Editing a minibinder against Sphingomonas ribonuclease VapC

The target is ribonuclease VapC from Sphingomonas: MIYCDASLIVALLVEETRSGVAAAWIERQRQNDLVISRWVTTEVASAFAMKHRMGVLSRDRHDLAAEAWRRTALGMAIVEVEAADFDRAGTLVDAGPRGLRASDALHVAIAQRRGFALATLDKGMIEGARAVDVMVAAIGDT

The starting binder is: MSRSSESVKKLFELRDNLLEEFPDSPDYMKIVFKATRLIWRLIDNGDESAIEELKKLVKKLREKRR

Co-folded model of the target and the binder:
């Protein structure tokens, strides 16, 4: 199982610098190998809303991305976030060698608890995951 | 009013029909992402080849079902 964070999902649904590498990576995956948490759905919605407010996305592009995400999320496996994930994330940000952000640490904690590989485009999350021996998917030959 | 506007409507209709035809595809997520990127190309760049690419995807998926 591979845990997908919001940065990957946003790159798949909204044109940005890393959309090409995200698209190439997802083409190589089986849908049944991919998992998200419910928090990822909130983060994706937040990212779309922010990009629209900043003028990066037109209304049409925002609506297209949001509809595509809704259709995709219905078919994805969901891992439940547990109270222990928040406690572990707090430990990771406190002891972390690379200034791991709170949201990044939560994803790493979930992946660590479930033994999932982590699929993300966020460099801080990649470094934080590797520091605690969470496998990181090789996206875009980073 | 324009050809571009009618082309966009047609591409959305093709996408919706495609997704309704293959709701349980093991590739459903990839189909959604690819259709979304094709619609982007049409809206942003006027790239009407996106319509033919989506039609080819539909044809390929129908052949694969056999």
């Amino acid at each position: 199982m591979i845990y997908c964070d919001a940065s990957l999902i946003v790159a798949l649904l909204v044109e940005e610098t890393r959309s090409g590498v995200a698209a190439a990576w997802i083409e190589r995956q089986r849908q049944n190998d991919l998992v998200i948490s419910r928090w990822v759905t909130t983060e994706v919605a937040s990212a779309f809303a922010m990009k629209h407010r900043m003028g990066v996305l037109s209304r049409d592009r925002h609506d297209l991305a949001a509809e595509a995400w809704r259709r995709t999320a219905l078919g994805m496996a969901i891992v439940e976030v547990e109270a222990a994930d928040f406690d572990r994330a707090g430990t990771l940000v406190d002891a972390g060698p690379r200034g791991l952000r709170a949201s990044d640490a939560l994803h790493v904690a979930i992946a660590q608890r479930r033994g999932f590989a982590l699929a993300t485009l966020d460099k801080g999350m990649i470094e934080g995951a590797r520091a605690v021996d969470v496998m990181v998917a090789a996206i875009g030959d980073t | 009013m324009s050809r571009s506007s009618e082309s966009v409507k047609k591409l959305f209709e093709l996408r919706d029909n495609l997704l309704e035809e293959f709701p349980d595809s093991p590739d459903y997520m990839k189909i959604v992402f690819k259709a979304t990127r094709l619609i982007w190309r049409l809206i942003d760049n006027g790239d009407e080849s996106a319509i033919e690419e989506l039609k080819k995807l539909v044809k390929k998926l129908r052949e694969k079902r056999r």

All structures and binding effects described here come from computer prediction, not from experiments.

What does F to V at position 33, in the binder's second helix, do? Predicted binding is about the same, so the starting design remains the baseline. F33 rests against the target's L12, L13, I26 and T72, whereas valine only grazes L12 and L13. New contacts by the binder's V32, R37 and I43 may offset the loss.

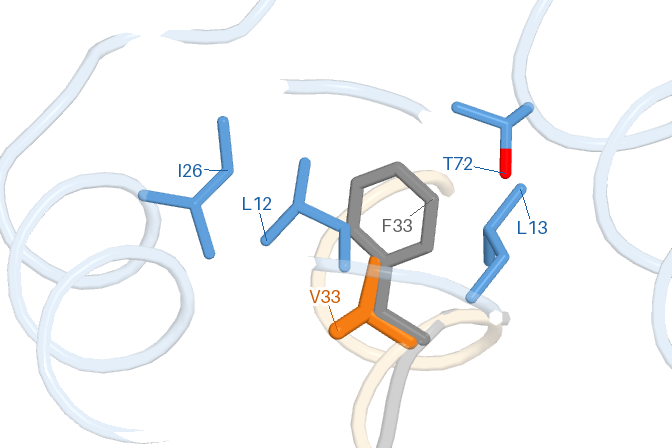
F to V at position 33 near target L12, L13, I26 and T72, with the old side chain gray, the new one orange and target residues blue. Throughout, dashed lines are the polar contacts of just the one model drawn; the description keeps to bonds found in a majority of the models.

What about S to A at position 25 with F to R at position 33? This mutant is predicted to bind far more weakly and is dropped. The model cannot place it reliably on the target. S25, in a loop, only brushed the target's Q31, so the likelier cause is arginine's charge in a largely nonpolar patch that accepts phenylalanine or valine.

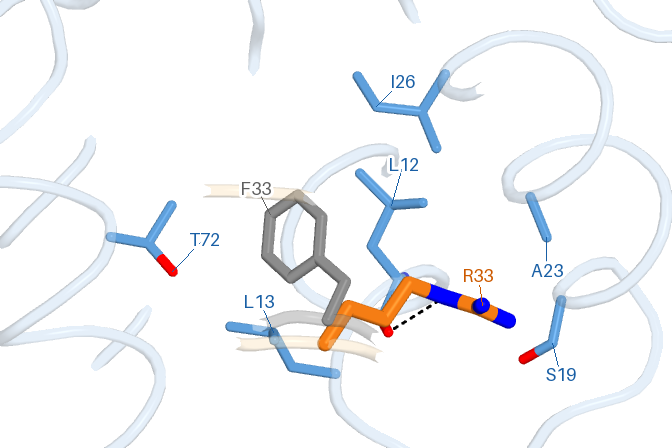
F to R at position 33, with target L12, L13, I26 and T72.

How do W to Q at position 40 and N to H at position 45, both in the second helix, fare? The pair is predicted to be helpful and becomes the baseline. W40 lay against the target's L13, V14, R61 and L64. Glutamine keeps the R61 contact and hydrogen bonds to the backbone of target L13 and E15, suggesting that exposed backbone here favors a polar partner. Neither residue at 45 makes a steady contact, though the edits are not tested separately.

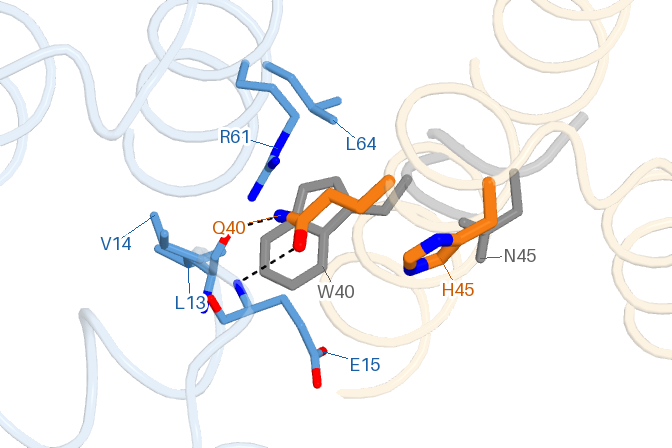
W to Q at position 40 and N to H at position 45, with target L13, V14, E15, R61 and L64.

What follows from M to I at position 29, early in the second helix? The edit is predicted to be harmless but no improvement, and is not kept. Methionine reaches the target's I26, Q31, L34, T72 and M76. The shorter isoleucine touches target Q31, T72 and G75 and preserves the backbone hydrogen bond to Q31, which apparently suffices.

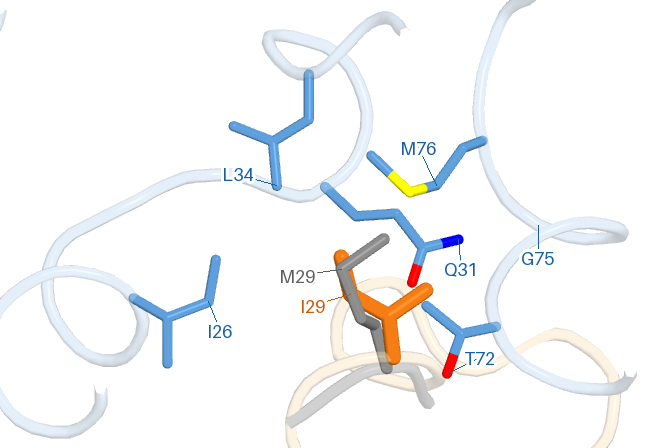
M to I at position 29, with target I26, Q31, L34, T72, G75 and M76.

What happens with D to L at position 27, M to T at position 29 and D to Y at position 44? Much weaker binding is predicted, and the baseline stands. No dependable complex emerges. The loop residue D27 hardly met the target, but threonine brings a hydroxyl to the mostly nonpolar site of M29, and tyrosine cannot replace the salt bridge from D44 to target R61. Any of the three could contribute.

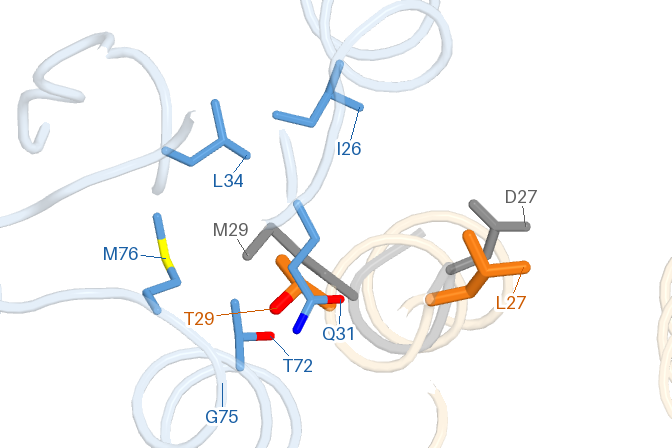
M to T at position 29 and D to L at position 27, with target I26, Q31, L34 and T72.

And Y to L at position 28, M to D at position 29 and R to K at position 37? These second-helix edits are predicted to be very harmful and are discarded. Y28 lay against target R71, and R37 formed a salt bridge with target E15. The mutant's placement is uncertain, but burying aspartate's charge where methionine sat is one plausible cost.

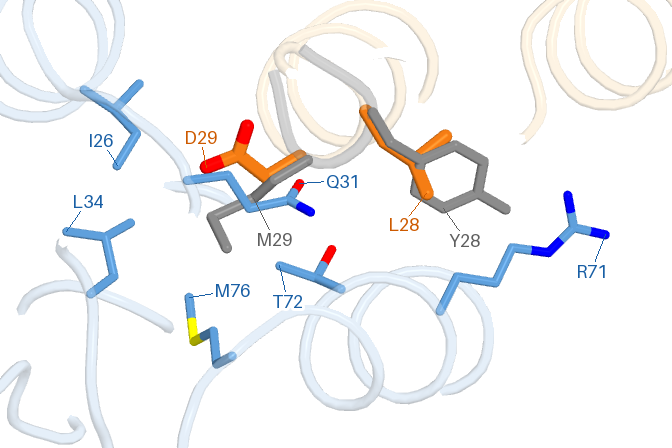
M to D at position 29 and Y to L at position 28, with target I26, Q31, L34, R71 and T72.

What comes of F to N at position 12 with D to I at position 27? The mutant is predicted to bind far more weakly and is set aside, with no trustworthy docking to inspect. F12, in the first helix, covered target L64, a job that small, polar asparagine probably does poorly. Replacing the loop aspartate could also matter.

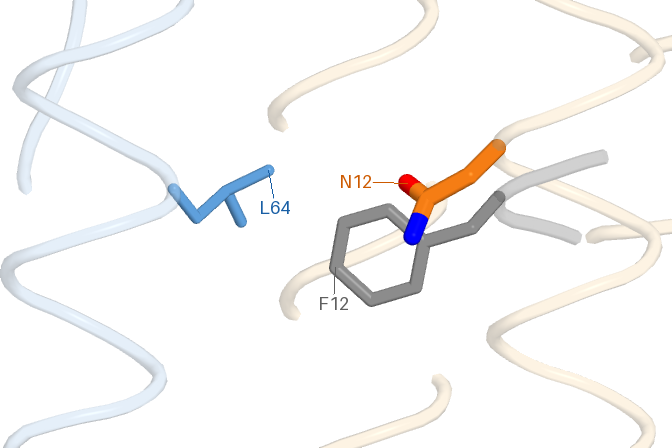
F to N at position 12, with target L64.

How about R to D at position 15, in the first helix, with R to Y at position 37? The prediction is for much weaker binding, so neither is kept. Aspartate removes a positive charge near target R71 but finds no steady partner. Tyrosine also finds none, giving up arginine's salt bridge to target E15 and contact with target S19. That loss may outweigh any relief from repulsion.

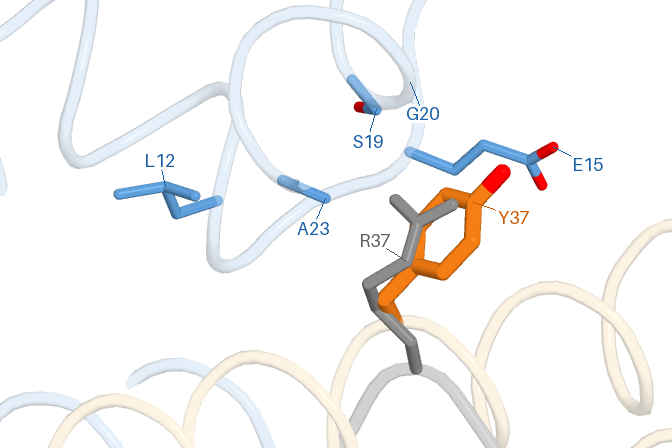
R to Y at position 37, with target L12, E15, S19, G20 and A23.

What is the effect of R to N at position 15 with Q to H at position 40? Together they are predicted to be harmful, leaving the baseline as it is. Asparagine only skims target L64. Histidine touches target V14 and R61 but lacks glutamine's hydrogen bonds to the target backbone, and the binder's D16 loses its salt bridge to target R71. Those missing polar links may explain the decline.

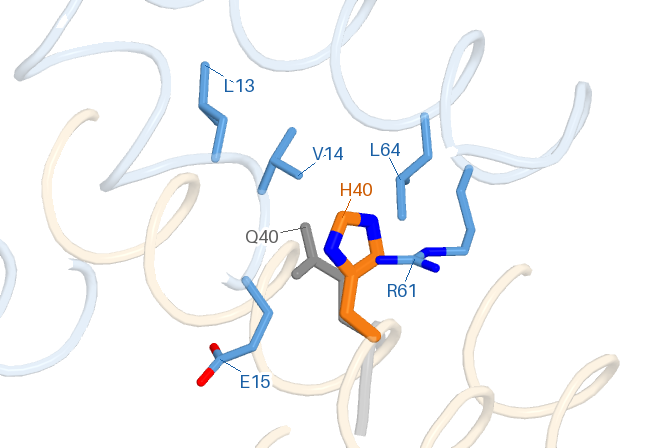
Q to H at position 40, with target L13, V14, E15, R61 and L64.

What do P to I at position 23, M to V at position 29 and K to A at position 64 do? Predicted binding hardly changes, and they are not adopted. Binder positions 23, in a loop, and 64, in the third helix, make no steady target contact before or after. V29 behaves like isoleucine, touching target Q31, T72 and G75 and keeping the backbone bond.

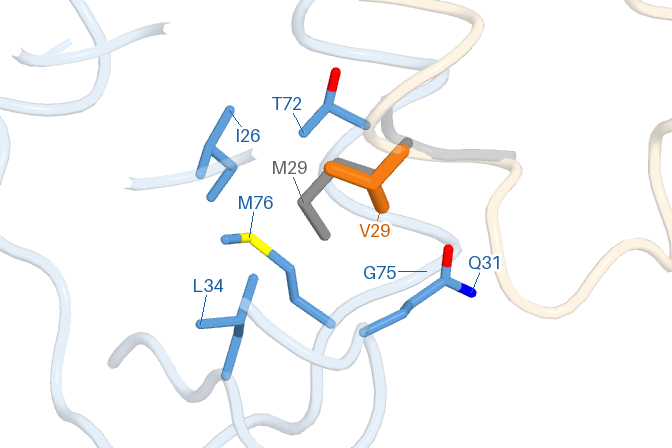
M to V at position 29, with target I26, Q31, T72 and G75.

What about I to M at position 43 and D to N at position 44, late in the second helix? This mutant is predicted to bind more tightly and is the new baseline. Isoleucine scarcely reached target L64, while the longer methionine lies against target D60 and R61. Asparagine stays against R61 without the salt bridge, and the binder's Q40 gains a hydrogen bond to that residue's backbone. The closer fit seems to outweigh the lost charge pairing, though neither edit can be credited alone.

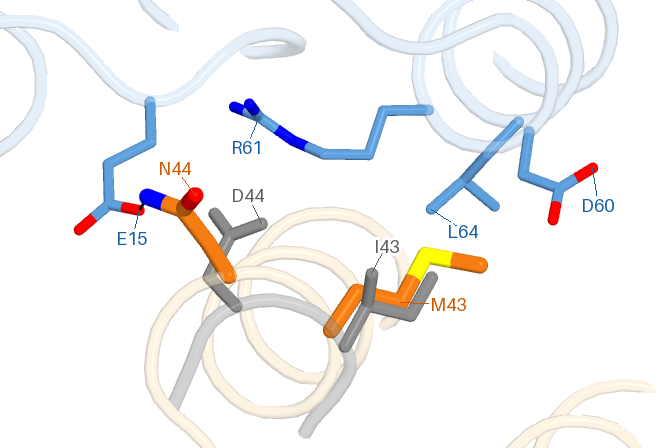
D to N at position 44 and I to M at position 43, with target E15, D60, R61 and L64.

How do F to P at position 12, R to K at position 37 and M to L at position 43 fare? They are predicted to be strongly harmful and are left behind. Proline loses the contact with target L64 and may distort the first helix. Lysine only grazes target S19 and A23, where arginine lay against target L12 and S19. Leucine keeps target R61 but loses D60, so the damage may be shared.

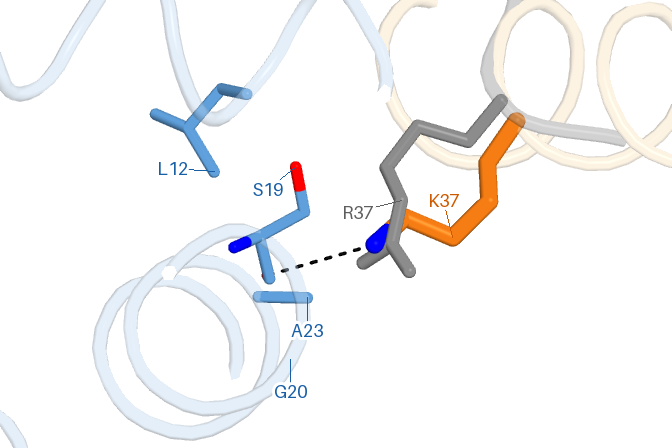
R to K at position 37, with target L12, S19, G20 and A23.

What results from M to V at position 29 with K to R at position 34, in the second helix? The pair is predicted to be harmless, without gain, so the baseline holds. Valine again touches fewer target residues than methionine. Arginine forms a salt bridge with target E27, where lysine had no steady partner, but the binder's R15 loses one with target E67. The changes may cancel.

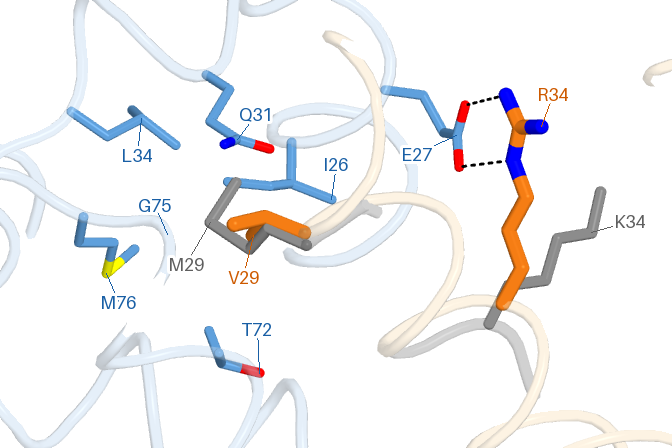
M to V at position 29 and K to R at position 34, with target I26, E27, Q31, T72 and G75.

And L to A at position 19, in the first helix, with Q to N at position 40? Binding is predicted to be far weaker, and both are dropped. Alanine loses leucine's contact with target R71. Asparagine retains the hydrogen bond to the backbone of target L13 but loses glutamine's contacts with target R61 and L64. Both side chains may simply be too short.

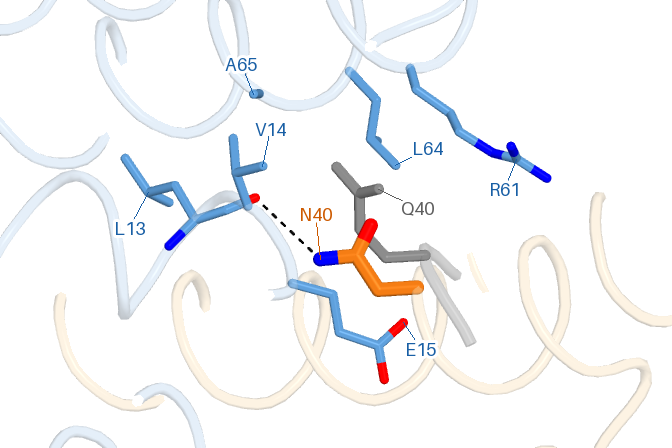
Q to N at position 40, with target L13, V14, E15, R61 and L64.

What happens with L to D at position 19, K to Y at position 30 and M to Q at position 43? The mutant is predicted to bind much more weakly and is not kept. Its position on the target is unresolved. K30, in the second helix, hydrogen bonded to the backbone of target E27 and Q29, which tyrosine may be unable to do. The other edits make two nonpolar contact residues polar.

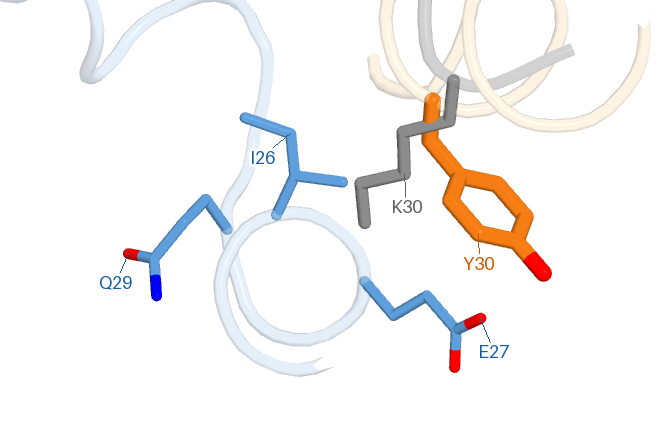
K to Y at position 30, with target I26, E27 and Q29.

What about Y to L at position 28 with M to Q at position 43? A large loss of binding is predicted, and the baseline stays. Again no convincing complex forms. Y28 only brushed target Q31 and R71 here, while M43 lay against target D60 and R61. Glutamine may replace that packing poorly, though tyrosine could also support the binder's own fold.

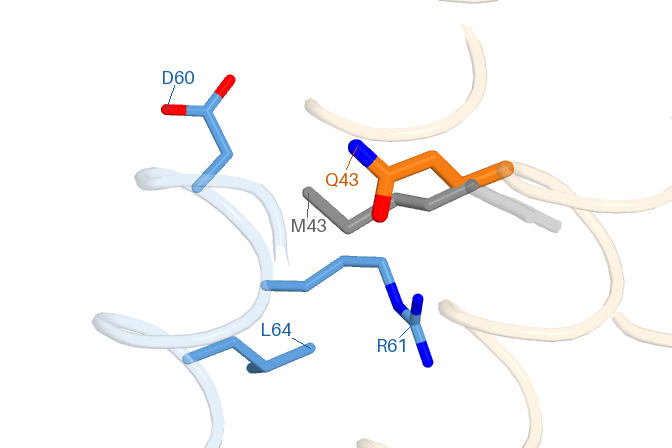
M to Q at position 43, laid onto the earlier design's pose, with target D60, R61 and L64.

How do M to V at position 29, F to V at position 33 and K to R at position 34 fare together? Tighter binding is predicted, and all three enter the baseline. V33 touches target L12 and I26, giving up L13 and T72, while R34 pairs with target E27. V29 now reaches target I26 and M76 as well as Q31, T72 and G75. The edits at 29 and 34 were neutral on this same baseline, so V33 makes the difference here, although it was neutral in the starting design. Removing the ring may let the helix settle closer.

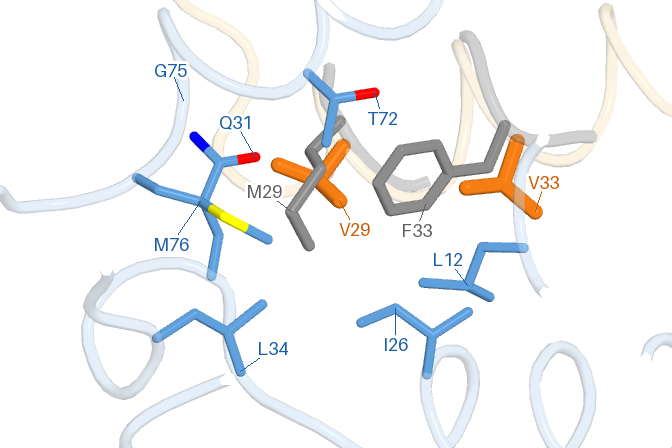
M to V at position 29 and F to V at position 33, with target L12, I26, Q31, T72, G75 and M76.

What does F to I at position 12 do? It is predicted to be helpful and is carried forward. Isoleucine, nonpolar like phenylalanine, still rests on target L64. The binder's D16 gains packing against target R71, while V33 loses target L12 and Q40 loses packing with target E15. These shifts do not clearly explain the gain.

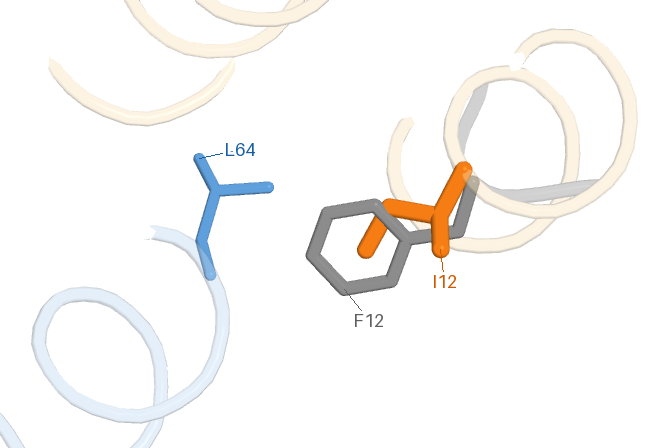
F to I at position 12, with target L64.

This mutant is the best overall, with a confidently modelled interface and much tighter predicted binding than the starting design: MSRSSESVKKLIELRDNLLEEFPDSPDYVKIVVRATRLIQRLMNHGDESAIEELKKLVKKLREKRR

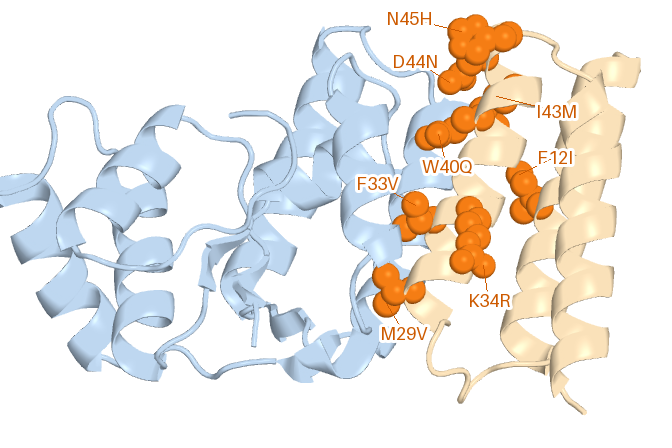
The final complex, with the target pale blue, the binder pale orange and side chains that differ from the start as orange spheres.

What does this target want from a binder? The predictions favor a second helix that carries most of the interface, with compact nonpolar residues in its middle. Valines at 29 and 33 work together with R34, which pairs with target E27. Binder I12, T36, I39 and M43 cover target L64, while D16, L19, E20 and Y28 surround target R71 with negative charge and packing. Polar side chains suit the target's exposed backbone and charges: K30 near target E27 and Q29, R37 near S19, Q40 at L13, and N44 and H45 near E15.

The predictions disfavor charge at 29 or 33, asparagine or proline at 12, glutamine at 43, shorter side chains at 19 or 40, and replacing R37. These warnings all come from mutants with several edits, so each is an inference about its position.